# A nanobody on a restriction endonuclease, one change at a time

## The two chains and the site

Target, a restriction endonuclease from Hyphomicrobiales (possibly one domain of it): MSDEPFVASLFRAMGYNARATRAVRDDGIDVIAHRDELGIEPPIIKIQVKSNDANICADHVKAFYAMVHERDVGIFITTGDYTASASSFARSKGNLKLIDGSGFVELIQKYYDRLDMVSRETIRLRRVLVPDAQSA

Starting binder, a nanobody: QVQLVESGGGLVQAGGSLRLSCAASGSDVSEYVMGWYRQAPGKQRELVAAIAASGTTKYADSVKGRFTISRDNAKNTVYLQMNSLKPGDTAVYYCNLEDVFSPRGENYWGQGTQVTVSS

Here is the predicted structure of the unmutated complex.
């Protein structure tokens, strides 16, 4: 199941004009969000989405950030975590944000009522992402 | 390959009207932001009007109430209806197709069509 359309829907629920990109996946940007319907108002929000990775390393975050112009905002989203060096790199950039798995769940919970029907059904079919400490 | 062909420019008296057309090929105008820009000699190219895929429009302040952008999806064509023309509207008018969801910010331009408004 592709996370890119779901993330675009989440950003639309947040009030952005957002879509999964038409570019090939090798460009490293999966979703673009604009504050306006025409896409002419800065900033352009460029988003990379990774699922199922244990730790996102600094080199991966740097490669993504190279696609983020100074006047843009870069957001990296993973269902997992980031290495300390990746987090340190992002903190040094005023226009780069990293969202880990718990942050992603928090956004979904906050904007759930505004998600479209397809996205709500996707959440209902998935397991709860916040683990019970008593499990396995 | 995306190609944009403007037409409908020419010489017109102040107060007159012109309708510019932009026929697109290689892309569906309904899926992109379509725009009209103009450039007078010695000036920077400026936005005149734009229409989003949703149909939302934006106009430069200098043309509001006089110009109307529209789209005919069946003909894959975008129009600029220009009424109450003034000598200050004299410029080369360019059609633009922009993929605002491309990571590289790709856009495409027509060759331009001259509009000259005589006083």
């Amino acid at each position: 199941m592709s996370d890119e359309p779901f993330v675009a829907s989440l950003f639309r629920a947040m009030g952005y004009n957002a879509r999964a990109t038409r570019a090939v996946r090798d460009d490293g940007i999966d979703v673009i969000a604009h504050r306006d319907e025409l896409g002419i108002e800065p900033p352009i929000i460029k988003i990379q989405v990774k699922s199922n990775d244990a730790n996102i390393c600094a080199d991966h975050v740097k490669a993504f950030y190279a696609m983020v112009h100074e006047r843009d905002v870069g957001i990296f989203i993973t269902t997992g975590d980031y290495t300390a060096s990746a987090s340190s790199f992002a903190r040094s950039k005023g226009n780069l944000k990293l969202i880990d798995g718990s942050g992603f769940v928090e956004l979904i919970q906050k904007y759930y009522d505004r998600l479209d029907m397809v996205s709500r059904e996707t959440i209902r079919l998935r397991r709860v992402l916040v683990p019970d400490a008593q499990s396995a | 390959q995306v190609q944009l062909v403007e037409s409908g420019g020419g010489l017109v008296q102040a107060g007159g009207s012109l309708r510019l057309s932009c026929a697109a090929s290689g892309s569906d105008v309904s899926e992109y932001v379509m725009g009209w820009y103009r450039q007078a000699p010695g000036k920077q190219r400026e936005l005149v009007a734009a229409i989003a895929a949703s149909g939302t429009t934006k106009y430069a302040d200098s043309v509001k109430g006089r110009f109307t952008i529209s789209r005919d999806n069946a003909k894959n064509t975008v129009y600029l209806q220009m009424n109450s023309l003034k000598p200050g509207d004299t410029a080369v008018y360019y059609c633009n197709l922009e993929d605002v969801f491309s990571p590289r910010g790709e856009n495409y331009w027509g060759q331009g069509t001259q509009v000259t408004v005589s006083s």

Numbering ran straight along each chain as shown, not by an antibody scheme. The site on the target combined strand residues (N17, A18, R19, I32, H34, K46) with loop residues (T21, R22, D27, I29, E37, L38, G39, I40). So it offered basic, acidic and greasy patches close together.

In the starting model, the binder's CDR3 covered the strands and the R22 loop, while CDR2 faced E37, L38 and I40. Structures and outcomes alike were computed, by scoring modelled interfaces, and nothing was measured. Whether any of these designs really binds is unknown. Each mutant was built on the best design so far, which I'll call the reference.

## CDR3, opposite R22

The first mutant carried D99Y, in CDR3. The modelled interaction got stronger, and this mutant became the reference. D99 had lain against the target's R22 and formed a salt bridge with it. Y99 kept the contact without the charge, and the binder's E106 now made a salt bridge with R22. Perhaps the aromatic ring suited the arginine while E106 supplied the negative charge.

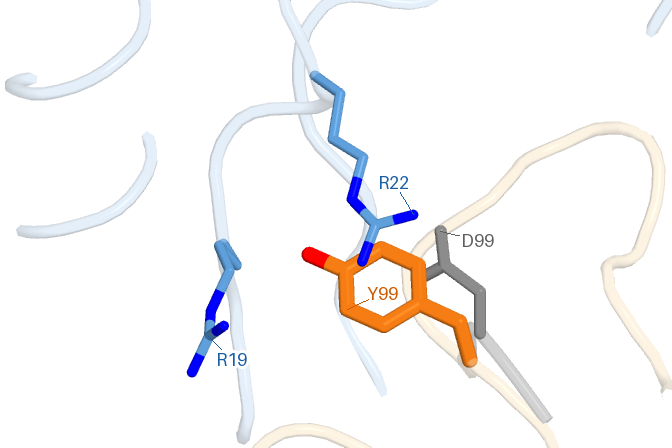
D99Y beside the target's R19 and R22, with the old side chain in gray, the new one in orange and the target's residues in blue. Dashes in these pictures mark polar contacts in a single prediction; the description keeps to bonds found in a majority of the models.

The next mutant changed that same residue again, Y99N. This time the modelled interaction got weaker, and the reference stayed. N99 lost the contact with R22 and only grazed R19, and the E106 salt bridge with R22 disappeared too. Asparagine is smaller and has no ring, which probably left R22 poorly covered.

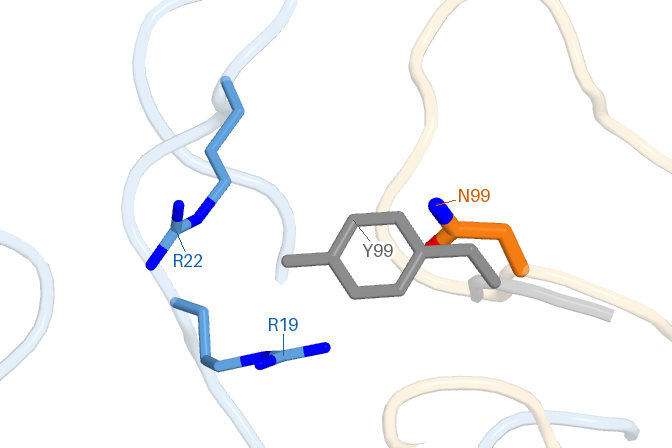
Y99N, with the target's R19 and R22.

## Further along CDR3

One position on came V100M. The modelled interaction was essentially unchanged, so the reference stayed. V100's backbone hydrogen bond to the target's H34 survived, as did the contacts with H34 and G39. The longer M100 also reached E37 and L38. Nearby, A52 gained a contact with E37 and K58 one with I40, while T56 lost its packing against E37. The extra reach seems to have brought no net benefit.

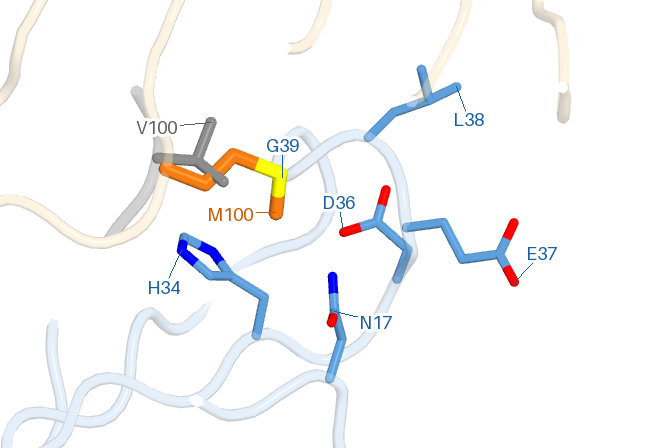
V100M, with the target's N17, H34, D36, E37, L38 and G39.

Then S102N. The modelled interaction got much weaker, and the reference was kept. S102 had made no steady contact with the target, and with N102 the model no longer settled on a trustworthy placement. The contacts don't explain so large a loss.

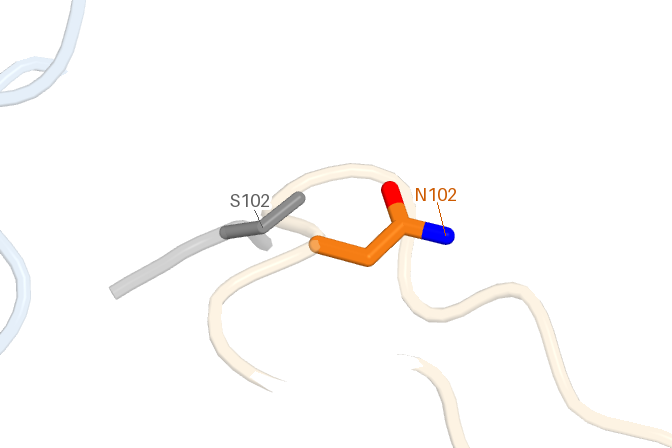
S102N, with no target residue close enough to be drawn.

The mutant after that carried F101G. Its modelled interaction also got much weaker, leaving the reference in place. F101 had rested against five target residues: N17, A18, R19, I32 and H34. For G101 the model gave no reliable placement. Glycine has no side chain to fill that space, which is the likely reason.

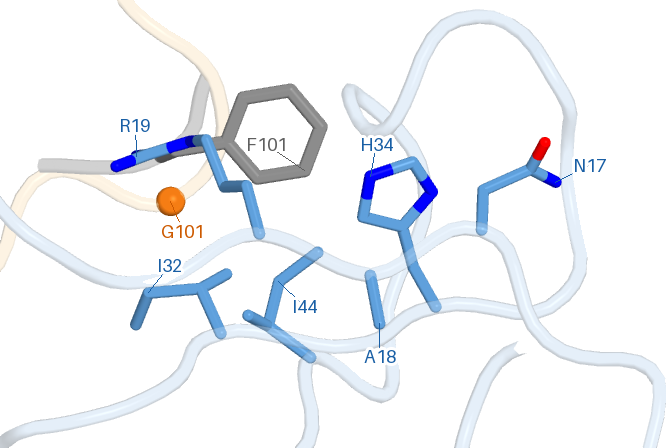
F101G, with the target's N17, A18, R19, I32, H34 and I44.

R104L followed, near the far end of CDR3. The modelled interaction got weaker, and the reference stood. R104 had formed a salt bridge with the target's D27, whereas L104 lay against R25 instead. A52 picked up a contact with E37, but that did not make up the difference. Leucine carries no charge to pair with D27, which probably accounts for the loss.

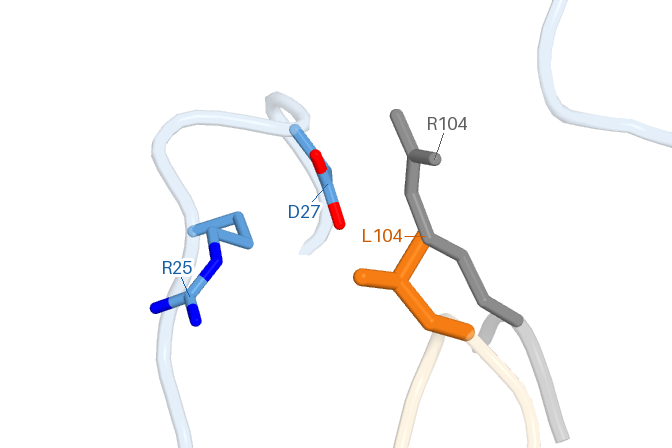
R104L, with the target's R25 and D27.

Position 101 came up again with F101Y. The modelled interaction held level, and the reference did not move. Y101 touched the same five residues as F101. Around it, A52 gained E37, K58 gained I40 and R104 gained packing against D27, while T56 lost its packing against E37. Tyrosine keeps the aromatic ring, and its added hydroxyl seems to have been tolerated.

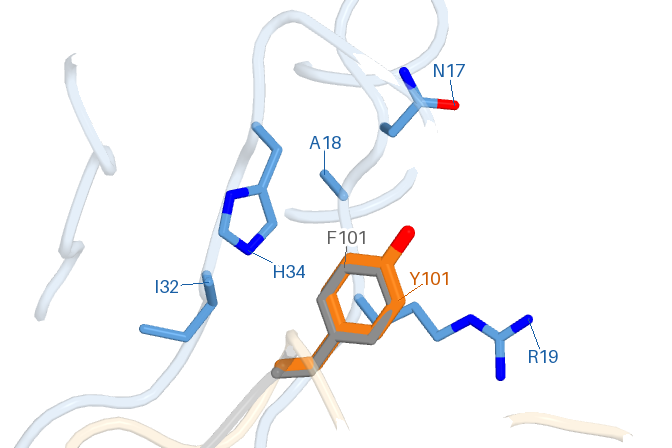
F101Y, with the target's N17, A18, R19, I32 and H34.

## CDR1, opposite R19

Over in CDR1, a mutant carried E31Q. The modelled interaction got much weaker, and the reference remained. E31 had made a salt bridge with the target's R19; with Q31 the model lost any dependable placement. Glutamine is close to glutamate in size but uncharged, so the missing negative charge is the likely culprit.

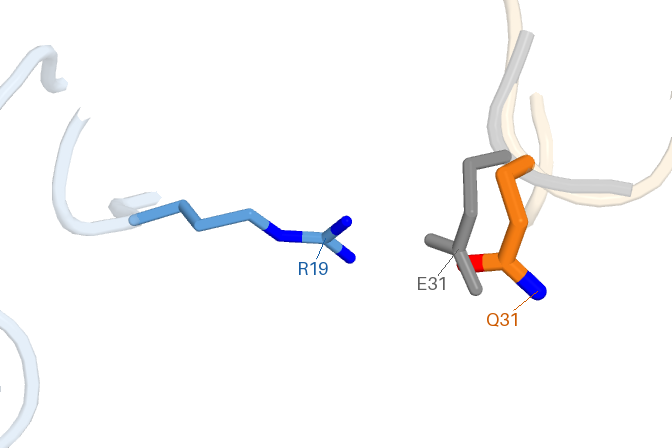
E31Q laid onto the earlier design's pose, with the target's R19.

The same residue was then changed to leucine, E31L. Again the modelled interaction got much weaker, and again the reference stayed. The R19 salt bridge was the contact at stake, and L31 left the model without a credible placement. Like glutamine, leucine has no charge to offer R19, so the same inference covers both mutants.

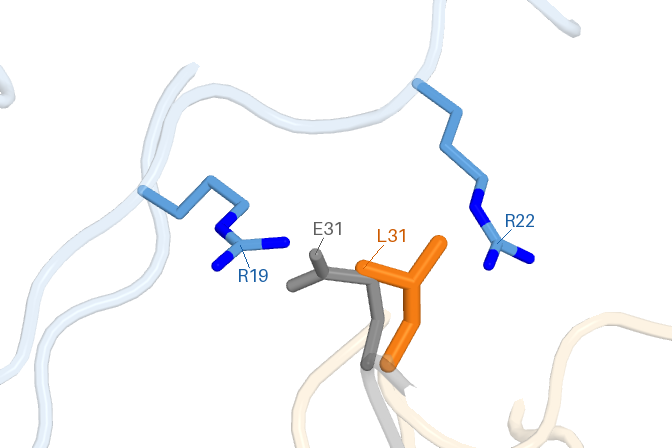
E31L laid onto the earlier design's pose, with the target's R19 and R22.

## Position 101 and its CDR2 neighbors

Back in CDR3, the next mutant carried F101L. The modelled interaction got much weaker, and the reference was retained. Leucine is greasy, as phenylalanine is, yet the contacts with N17, A18, R19, I32 and H34 no longer had a firm model behind them. Leucine lacks the flat ring that F101 and Y101 share, and that may be what the site missed.

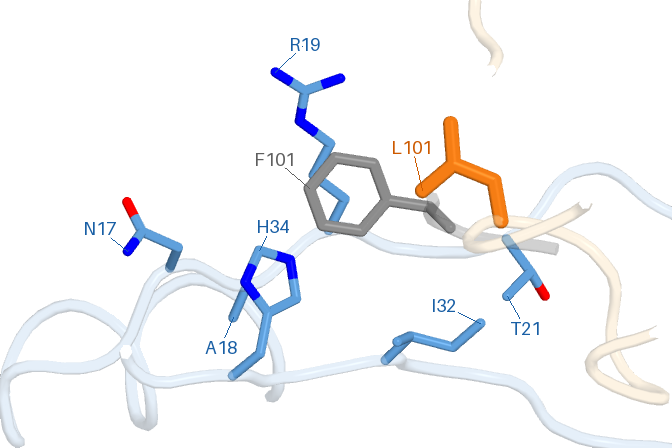
F101L, with the target's N17, A18, R19, T21, I32 and H34.

A double mutant joined A50L, in CDR2, to F101L. Its modelled interaction got much weaker as well, and the reference held. A50 had rested against the target's L38 and F101 against its five residues, but neither new side chain was placed with confidence. Since F101L alone had already cost this much, the pair says little about A50L.

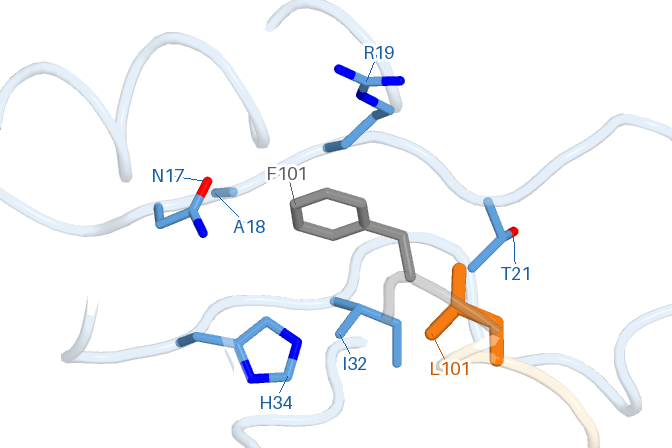
F101L from the double mutant, laid onto the earlier design's pose, with the target's N17, A18, R19, T21, I32 and H34.

Next in CDR2 was T56V. The modelled interaction got stronger, and this mutant became the new reference. T56 had both hydrogen-bonded to the target's E37 and lain against it; V56 kept only the second contact. Perhaps the hydrogen bond was worth little, and a nonpolar side chain paid less for leaving water.

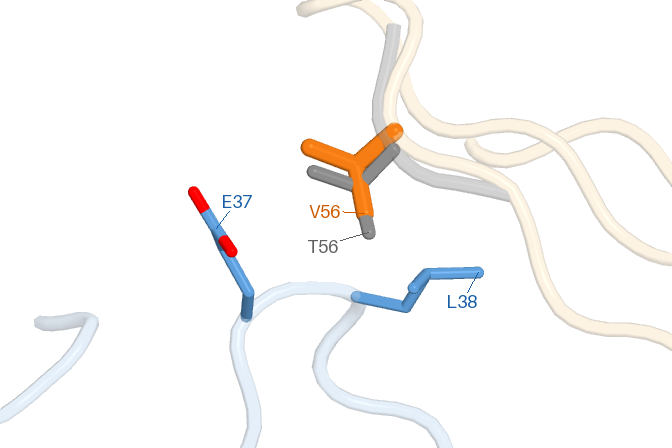
T56V, with the target's E37 and L38.

On that new reference came F101W. The modelled interaction got weaker, so the reference stayed. W101 still touched N17, A18, R19, I32 and H34, exactly as F101 had, so the contacts don't explain the drop. Tryptophan is bulkier, and that may have strained the fit in this design.

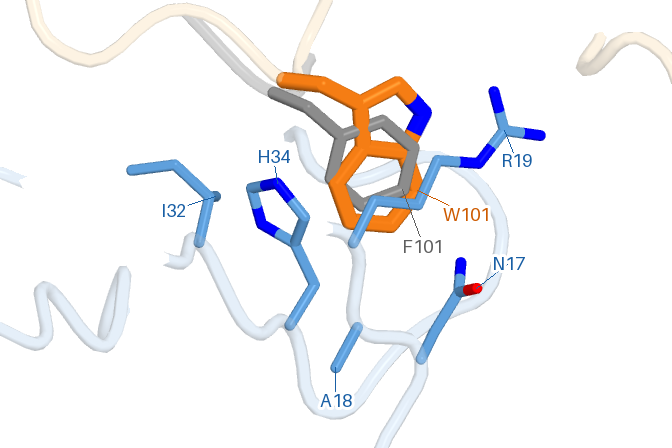
F101W, with the target's N17, A18, R19, I32 and H34.

K58A returned to CDR2. The modelled interaction got much weaker, and the reference was unchanged. K58 had rested against the target's L38 and formed a salt bridge with E41. A58 only brushed L38, and the R104 salt bridge with D27 was lost too, though S54 gained a hydrogen bond to E37. Alanine is short and uncharged, so it probably could replace neither of lysine's contacts.

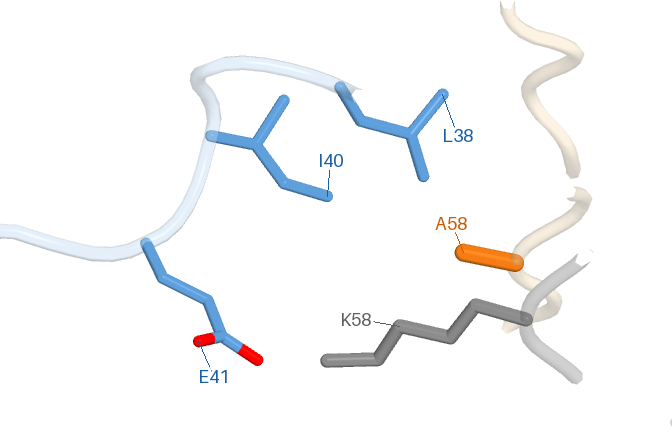
K58A, with the target's L38, I40 and E41.

## Around L38 and I40

Two CDR3 changes then came together, E98R and V100I. The modelled interaction got stronger, and the pair became the reference. E98 had scarcely met the target's I40, whereas the side chain of R98 hydrogen-bonded to the backbone of L38. I100 kept V100's contacts: the backbone hydrogen bond to H34 and the packing against H34 and G39. A52 and S54 each gained a contact with E37, while K58 lost its salt bridge with E41. Arginine's long polar side chain may have helped, but the two changes were never separated.

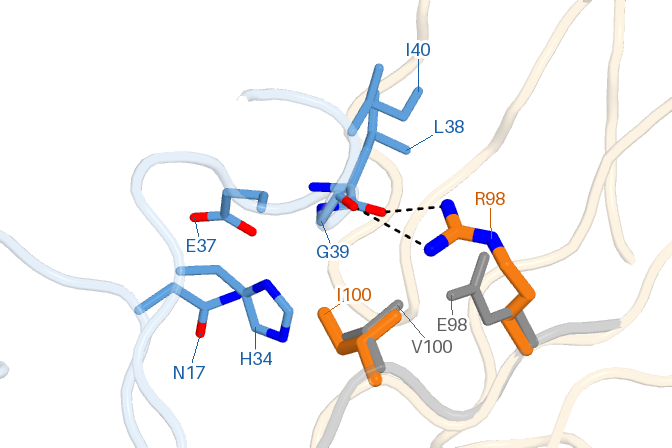
V100I and E98R, with the target's N17, H34, E37, L38, G39 and I40.

In this new setting, F101W was tried once more. The modelled interaction stayed about where it was, and so did the reference. W101 met the same five residues as F101, while I100 lost G39 and P103 lost T21. Tryptophan's effect thus seems to depend on its surroundings, though the contacts don't show why.

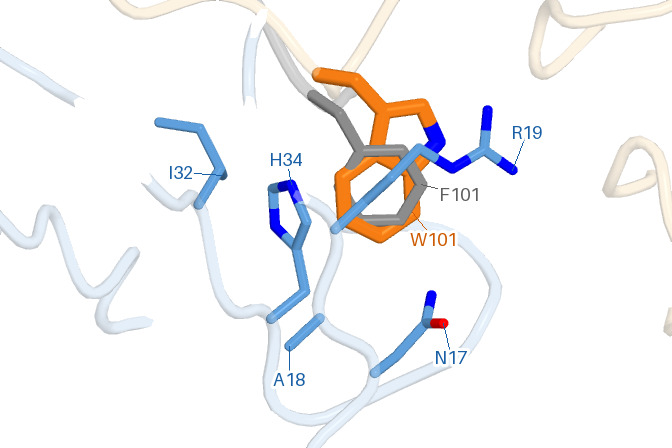
F101W in the later reference, with the target's N17, A18, R19, I32 and H34.

Then A50M, in CDR2. The modelled interaction got stronger, and the mutant became the reference. A50 had only skimmed the target's L38 and I40. M50 lay firmly against I40, and K58 gained a contact there as well. Methionine's longer nonpolar side chain probably covered the greasy isoleucine better.

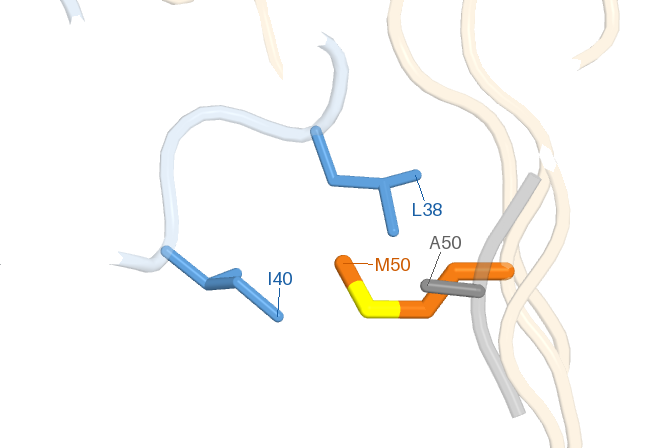
A50M, with the target's L38 and I40.

That last reference was the best design overall. It carried D99Y, T56V, E98R, V100I and A50M, and its modelled interaction was much stronger than the starting design's.

Final binder: QVQLVESGGGLVQAGGSLRLSCAASGSDVSEYVMGWYRQAPGKQRELVAMIAASGVTKYADSVKGRFTISRDNAKNTVYLQMNSLKPGDTAVYYCNLRYIFSPRGENYWGQGTQVTVSS

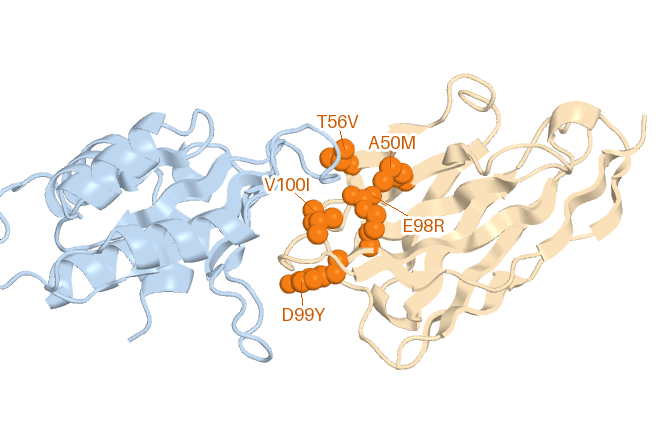
The whole final complex, target in pale blue and binder in pale orange, with the side chains that differ from the start as orange spheres.

## What this target wants from a binder

The predictions favor an aromatic side chain at 101, against N17, A18, R19, I32 and H34. Phenylalanine was never beaten there, tyrosine matched it, and tryptophan was level or worse depending on the background. Glycine and leucine are best avoided.

They favor a negative charge at 31 to meet R19, since both uncharged replacements lost heavily. Opposite R22, tyrosine at 99 did better than aspartate or asparagine, with E106 supplying the charge.

On the CDR2 side, the predictions favor nonpolar side chains: methionine at 50 against I40, and valine rather than threonine at 56 against E37. Lysine at 58 is worth keeping over alanine. Its salt bridge with E41 may not be essential, because a stronger design lacked it.

Arginine at 98 and isoleucine at 100 remain a promising pair with undivided credit. The backbone hydrogen bond from 100 to H34 persisted with valine, methionine and isoleucine alike.

Finally, arginine at 104 was favored over leucine, and serine at 102 over asparagine, although the contacts gave no reason for the second. A residue that touches nothing can still matter to the prediction.